The binder covers a long, mostly helical surface of an Ead/Ea22-like family protein from Enterobacteriaceae. A hydrophobic patch lies at either end, with a partly polar stretch between. The binder, a 63-residue minibinder, lays its third helix along this surface, with the preceding loop at one end. Every structure and binding outcome here is a computational prediction rather than a measurement.

Target sequence: MSRRKKKPAYNPRTLAKKELRDSVKSVYKLLVIFEEQMKILAERIDKEREVLEALEEPEYKAFAIKALDEAKAAFVGLMAEGKEKLGAKLIEIDKVATNAKTMLENNSWASVKDEFSVESMNVTTLETEAVWLGKDIQGAAIEILSLYNGRADFVKRAMHQGHTFAEAYELLQQAEAAVKQPDTEVVTEV

Starting binder: MSEKEIEKLSLEELLELKKEVIRKVGFSSMAEAIELVSKLDMLIFERLLEKHSPKGKKKKKKR

Backbone model:
Amino acid sequence: MSRRKKKPAYNPRTLAKKELRDSVKSVYKLLVIFEEQMKILAERIDKEREVLEALEEPEYKAFAIKALDEAKAAFVGLMAEGKEKLGAKLIEIDKVATNAKTMLENNSWASVKDEFSVESMNVTTLETEAVWLGKDIQGAAIEILSLYNGRADFVKRAMHQGHTFAEAYELLQQAEAAVKQPDTEVVTEV
Amino acid sequence: MSEKEIEKLSLEELLELKKEVIRKVGFSSMAEAIELVSKLDMLIFERLLEKHSPKGKKKKKKR
């Protein structure tokens, strides 16, 4: 039985190969987690729609279903975009990493270490780009779904305070119009 | 931060908290982030109405 775990020698080729594999695996894991989370959220949207279908108040029900259907359409588009873009990143990082690994396998370490360092940096750059892409898609998904919830909850809260649906919806429209005017104090006079 | 503390935040504080929550989200915590940002969006709407009201409505967000 080998005791390879106790070998003290540094092996830059073995470490270099491990770093390539780890970067590719990181992007693969990112795509897997992305798909799992988007599926969970899609299921929650469908369950929310079932809850809305059971509502008895027709005006709020119609508003909320329309808003949720619009949010779902945007979310589905985002899922497709994310799968395509993260999938493309995975293909790209795998290709670059494979080429870098072939470089290591076909040459002595002394002859390729500088060129390999460049390729290793390219792999790390692709991994970083995939992480940022994932964060952008996450943020967009949160904004889509939280905006639906925030609009629905605002209207519900106003109605619980005694407003009719029409009054509550008008207040929402006024609030949404104000979002486009973060501050009216900007004045430039010539 | 508790829900009661969030209810007391100004418009500017709510907007900044929303940015921080979205920036810090991990994939495994998206559902929790959505729930929090949902509350922030609702409160932002309330603060915007208060700010742009001709009458300067006070305490409307508490009622």

Each design adds substitutions to the best design so far and is compared with it. Only those that improve on it are carried forward.

## Design 1

We begin with E7→L, A31→G, E35→D and S38→I, and predicted affinity falls sharply. The binder can no longer be placed reliably, so there are no new contacts to read. Its E7 had formed a salt bridge with target R157, and its S38 a hydrogen bond with target N149; neither replacement can do the same. Glycine may also weaken helix 3, but the four effects cannot be separated.

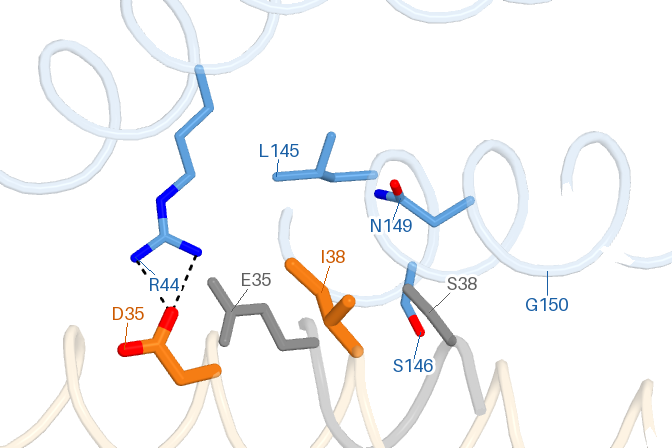
S38→I and E35→D near target R44, S146 and N149, with old side chains in gray, new ones in orange and target residues in blue. Dashes in these pictures mark polar contacts in a single prediction; the discussion ignores those that don't recur across predictions.

## Design 2

The sequence containing V25→A is predicted to bind more tightly. In the loop before helix 3, the valine rested against target Q138 and I142. Alanine gives up that packing, and its backbone instead hydrogen-bonds to Q138, perhaps because a smaller side chain lets the loop settle closer. This becomes the best design so far.

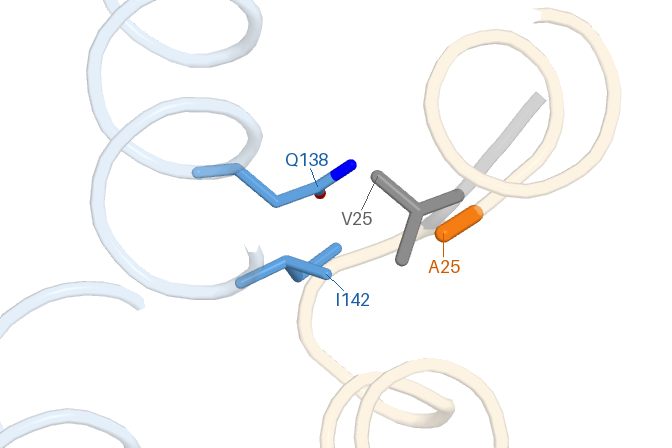
V25→A beside target Q138 and I142.

## Design 3

With A25→M, the modelled interaction is disfavored. Methionine reaches target I142, but the backbone hydrogen bond to target Q138 goes, and binder F27 loses touch with target Q37. The seating of the loop seems to matter more than added hydrophobic contact here, and alanine stays.

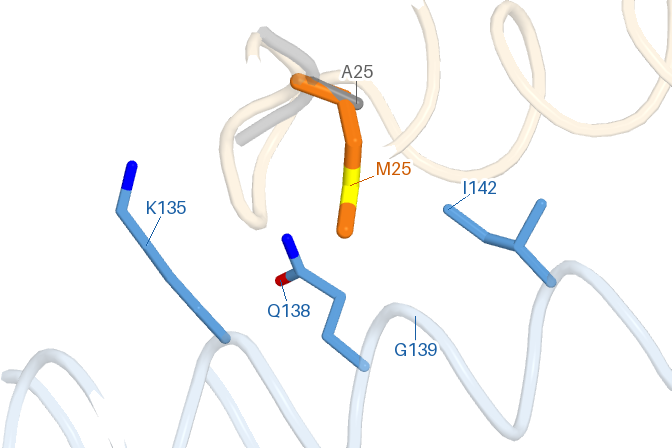
A25→M among target K135, Q138, G139 and I142.

## Design 4

Next come A25→V, M42→D, E46→Q and L48→Y, giving a much weaker predicted binder. In helix 3, M42 lay across target D153, F154 and R157; aspartate trades that packing for a salt bridge to R157. Meanwhile Q46 and binder E7 lack the previous bridges to that arginine. Y48 keeps leucine's partners, and V25 makes backbone hydrogen bonds to target K135 and Q138. The disruption around R157 is a plausible cause, though valine has also fared worse than alanine before.

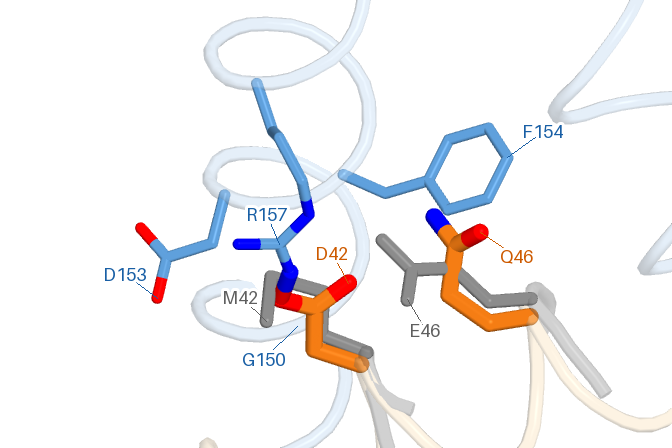
M42→D and E46→Q facing target D153, F154 and R157.

## Design 5

For D41→N with L48→I, the computed result is improved binding. Midway along helix 3, asparagine keeps aspartate's hydrogen bond to target S146 and adds one to that residue's backbone, as an amide can by donating hydrogen. Isoleucine retains target A178 and V179 and also reaches A175. Elsewhere, binder K18 gains a salt bridge with target E143. Either substitution could be responsible, and both are carried forward.

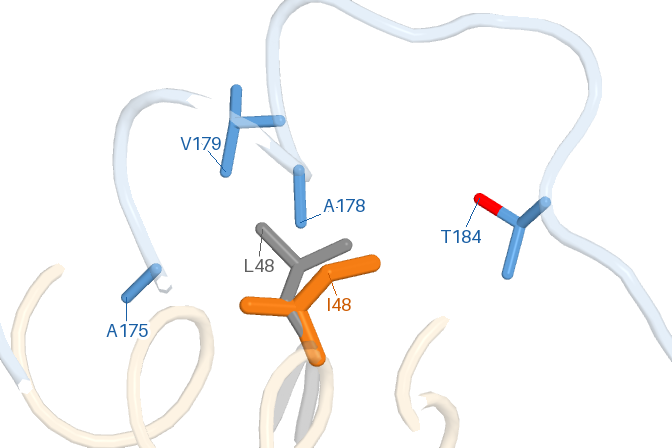
L48→I against target A175, A178 and V179.

## Design 6

Introducing K24→P and L43→M lowers predicted affinity severely. Neither original side chain did much at the interface, and P24 only grazes target K135. However, binder A25 and F27 both lose their backbone hydrogen bonds to target Q138, and binder E7 its salt bridge. Proline at the end of helix 2 probably distorts the adjoining loop, although M43 may contribute.

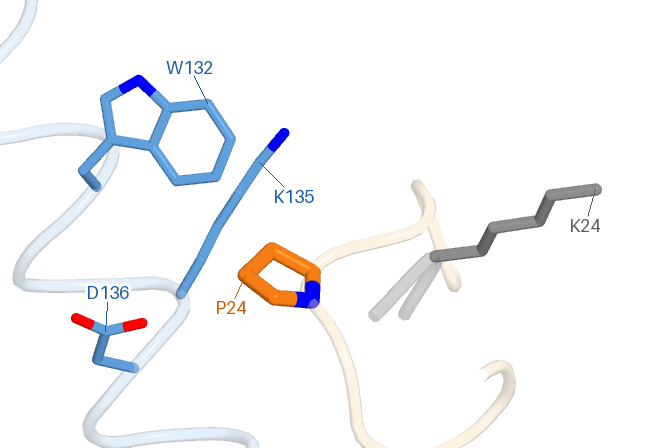
K24→P near target W132, K135 and D136, with the old binder laid onto the new pose.

## Design 7

The sequence containing K62→E is expected to bind about as tightly as before. Neither residue holds a lasting contact with the target from this position in the binder's tail, which would explain why reversing the charge matters so little. Lysine is retained.

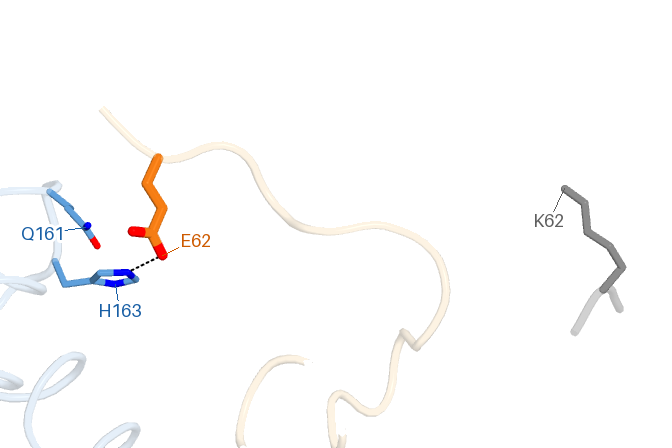
K62→E with target Q161 and H163, the old binder laid onto the new pose.

## Design 8

Under V37→T, I44→R, F45→L and L49→W, binding is predicted to suffer. Binder F45 sat among target G150, R151, F154, L172, A175, E176 and V179; the smaller leucine lets go of G150, E176 and V179. W49 hydrogen-bonds to target Q174 but loses leucine's packing with F154 and A175. T37 keeps valine's contacts, and R44 finds no regular partner. A poorer fit in this hydrophobic patch is the likeliest explanation.

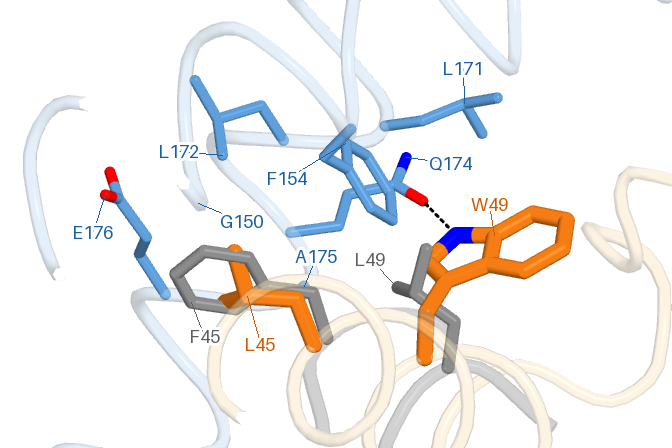
F45→L and L49→W among target F154, L171, L172, Q174 and A175.

## Design 9

The variant with E7→D, A25→H, S28→F and E46→P is a badly impaired binder in the prediction, with no dependable placement on the target. Binder E7 and E46 had both paired with target R157. Aspartate has a shorter reach, while proline removes the charge and probably kinks helix 3. The loop also takes on two bulky rings, so there are several possible culprits.

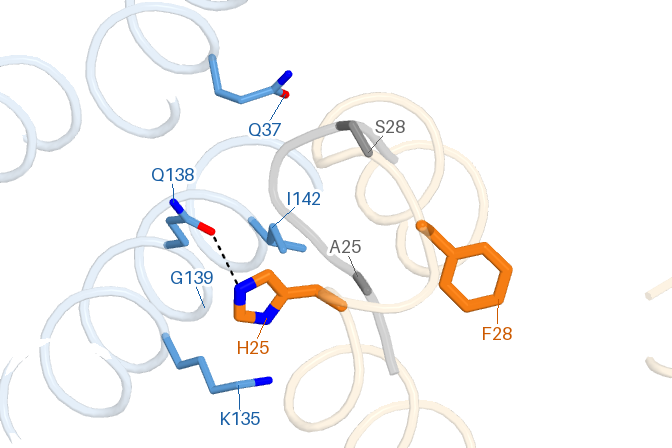
A25→H and S28→F near target Q37, K135, Q138 and I142.

## Design 10

M30→L with E46→K comes out as poorer predicted binding. Early in helix 3, leucine keeps methionine's contacts with target L41 and Q138 and adds I142. Lysine, however, puts a positive charge where glutamate paired with target R157, and it merely brushes target F154. Binder E7 loses its bridge too. The charge reversal looks the more likely cause.

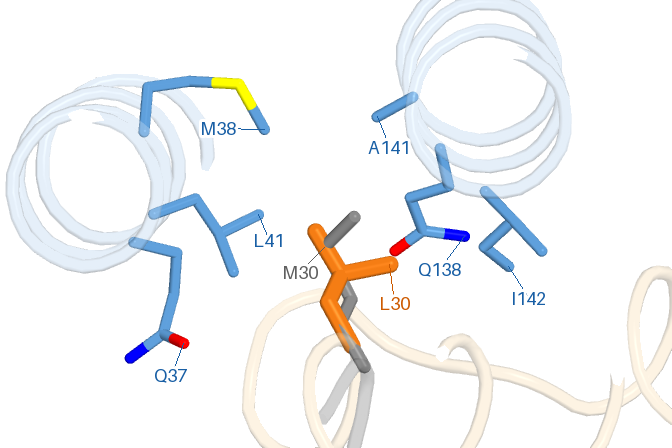
M30→L among target M38, L41, Q138 and I142.

## Design 11

Combining N41→D, M42→A, I48→Y and P54→K produces a large drop in predicted affinity. D41 loses the hydrogen bond to the backbone of target S146, Y48 misses target A175, and binder K18 parts from target E143, undoing contacts gained in design 5. Alanine is also too short to replace methionine's packing against target D153, F154 and R157. Position 54 stays off the interface. The losses along helix 3 probably add up.

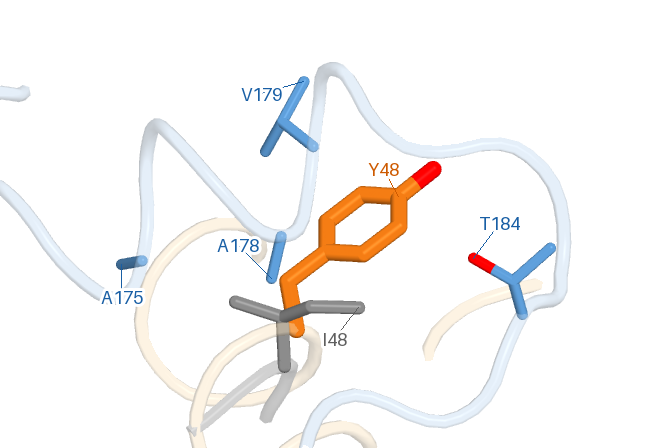
I48→Y beside target A175, A178 and V179.

## Design 12

The sequence containing I6→L, K24→E, S38→G and H52→N is modelled as binding more tightly. The contacts do not readily explain it: G38 gives up serine's hydrogen bond to target N149, N52 makes less contact with target A178 than histidine did, and L6 stays clear of the target. E24 does bring a complementary charge near target K135, though only in light contact, and binder F27 gains target M38. The backbones of binder R23 and A25 now hydrogen-bond to K135. All four substitutions enter the best design so far, without individual credit.

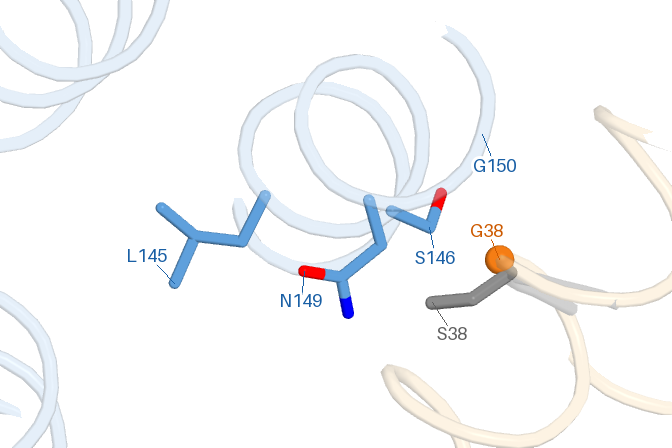
S38→G opposite target L145, S146, N149 and G150.

## Design 13

With E24→Q, V37→L, F45→A and I48→E, the predicted interaction is less favorable. A45 keeps only target F154 from the phenylalanine's broad set of neighbors. E48 brings charge to a nonpolar spot, exchanging target A175 for P182. L37 only skims target I142 and S146, and Q24 drifts from target K135. Removing the ring is an obvious suspect, but helix 2 also loses its contacts with target E143 and K135.

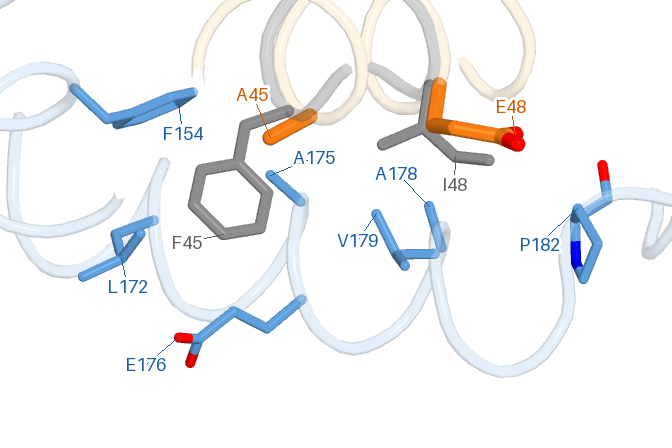
F45→A and I48→E near target F154, L172, A175, A178, V179 and P182.

## Design 14

A25→K, F45→M, E46→L and N52→D together make a far weaker predicted binder. K25 replaces a backbone hydrogen bond to target K135 with a close approach of like charges. M45 retains just target F154, L172 and A175. L46 still lies against target F154 and R157 but cannot form the salt bridge, while position 52 remains marginal. Damage at both ends of the interface could account for the size of the fall.

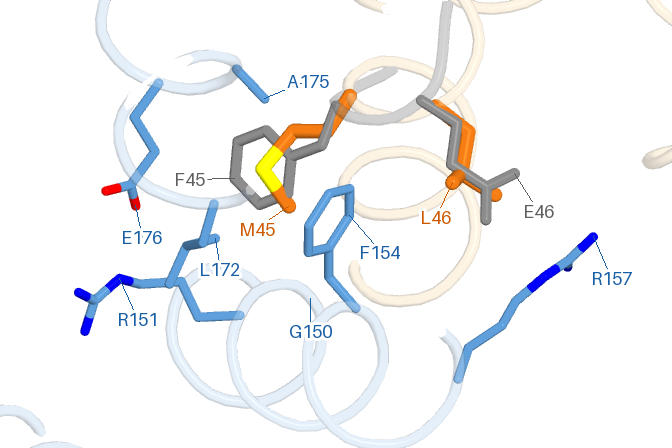
F45→M and E46→L among target F154, R157, L172 and A175.

## Design 15

For V37→L with N52→H, computed binding is essentially unaffected. Leucine meets target I142 and S146 more lightly than valine did, and histidine just reaches target A178 and E185. Binder M30 gains target I142, while the backbone hydrogen bonds to target K135 disappear, suggesting they are dispensable. Both substitutions seem tolerated, unless their effects cancel, and neither is kept.

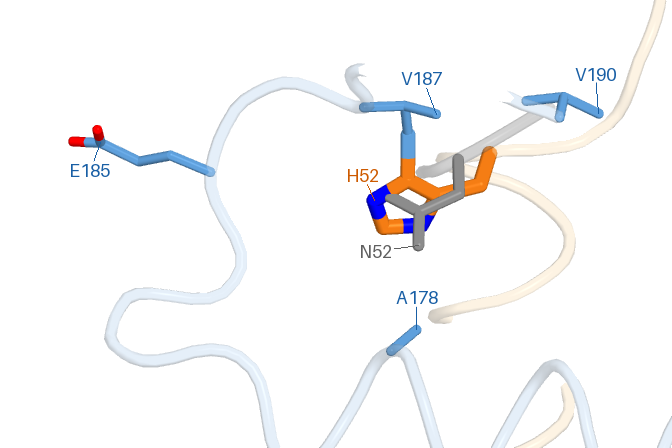
N52→H near target A178 and E185.

## Design 16

With F27→R and A33→V, predicted affinity worsens. From the binder's loop, F27 nestled among target L30, I33, F34, Q37, M38, G134 and Q138, with its backbone hydrogen-bonded to Q138. Arginine keeps none of this, as might be expected of a charged group at a largely hydrophobic site. V33 touches target I142 just as alanine did, so the lost ring is the probable cause.

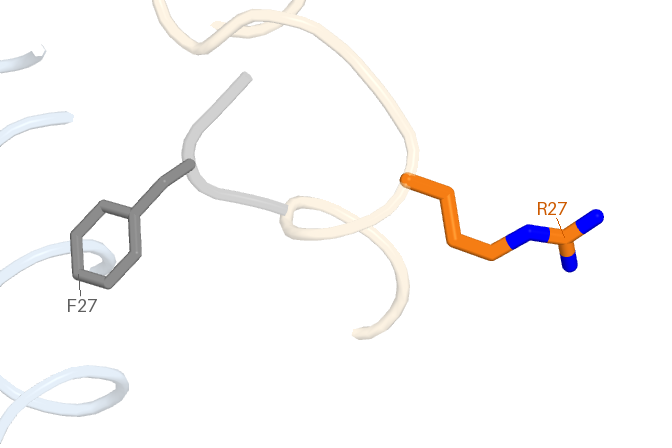
F27→R, with the old binder laid onto the new pose and no target residue close enough to draw.

## Design 17

The sequence containing F27→V, I34→Q, V37→S and M42→A is predicted to bind far more loosely. V27 retains target L30, I33 and F34 and the backbone hydrogen bond, but fills less of the site. Q34 sets a polar amide against target L41, I142 and L145. S37 exchanges packing for a hydrogen bond to target S146, and A42 no longer reaches target F154 or R157. New polar contacts with target R44 apparently cannot make up for so much lost hydrophobic burial.

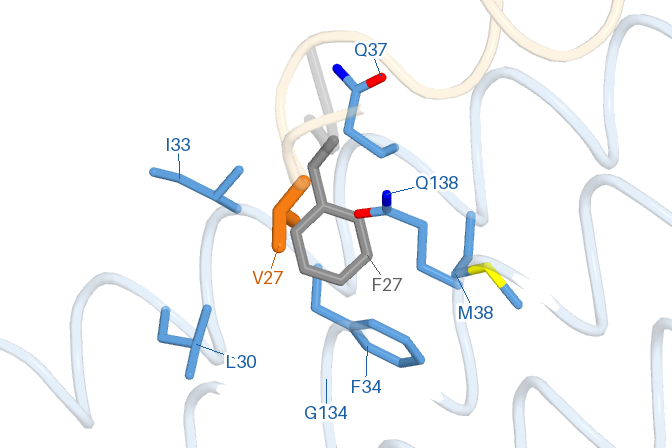
F27→V among target L30, I33, F34, Q37, M38 and Q138.

## Design 18

Under V37→L and M42→D, the modelled interaction is strongly disfavored. L37 keeps target I142 but loses S146. D42 still contacts target D153 and F154 and bridges to R157, yet the salt bridges from binder E7 and K18 vanish. Since L37 was tolerated in design 15, aspartate is the likelier cause. It may compete for R157, and it places a negative charge beside D153 where methionine offered a nonpolar surface.

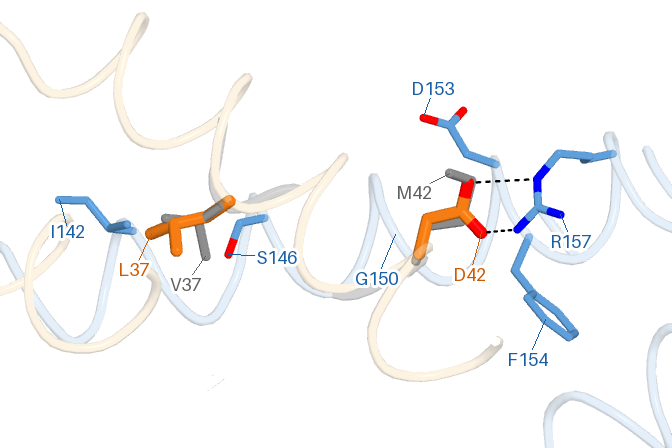
M42→D and V37→L along target I142, S146, D153, F154 and R157.

## What this target wants

The best design overall is design 12, carrying I6→L, K24→E, V25→A, S38→G, D41→N, L48→I and H52→N. It is predicted to bind far better than the start, with a confidently modelled interface.

Final binder: MSEKELEKLSLEELLELKKEVIREAGFSSMAEAIELVGKLNMLIFERILEKNSPKGKKKKKKR

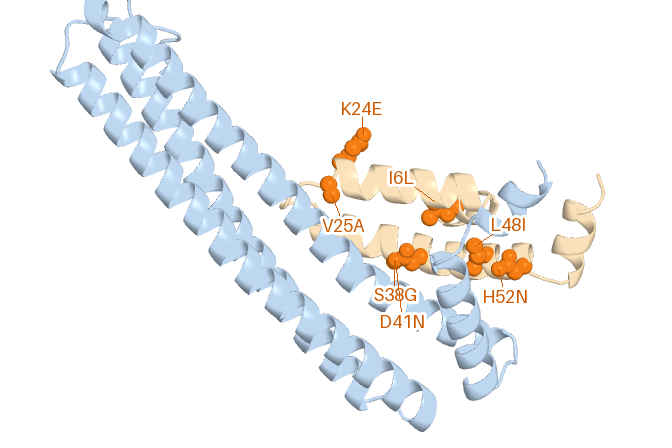
The final complex, with the target pale blue, the binder pale orange and side chains that differ from the start as orange spheres.

The predictions favor a phenylalanine at each end of the interface: binder F27 in the patch around target L30, I33 and F34, and binder F45 among target F154, L172 and A175. Between them, binder M30, I34 and V37 provide a hydrophobic face against target L41 and I142. Farther along, nonpolar residues suit binder positions 42, 48 and 49, best represented here by methionine, isoleucine and leucine.

The favored polar contacts are binder N41 with target S146, binder E7 and E46 with target R157, and binder K18 with target E143. In the binder's loop, alanine at 25 does better than valine or methionine, probably by letting the backbone approach the target.

The predictions argue against shrinking either phenylalanine, putting charge at binder positions 27 or 42, removing the acid at 46, or placing proline at 24 or 46. Apart from the comparisons at position 25, these preferences are inferred from contacts and combined substitutions, so the overall pattern is firmer than any single assignment.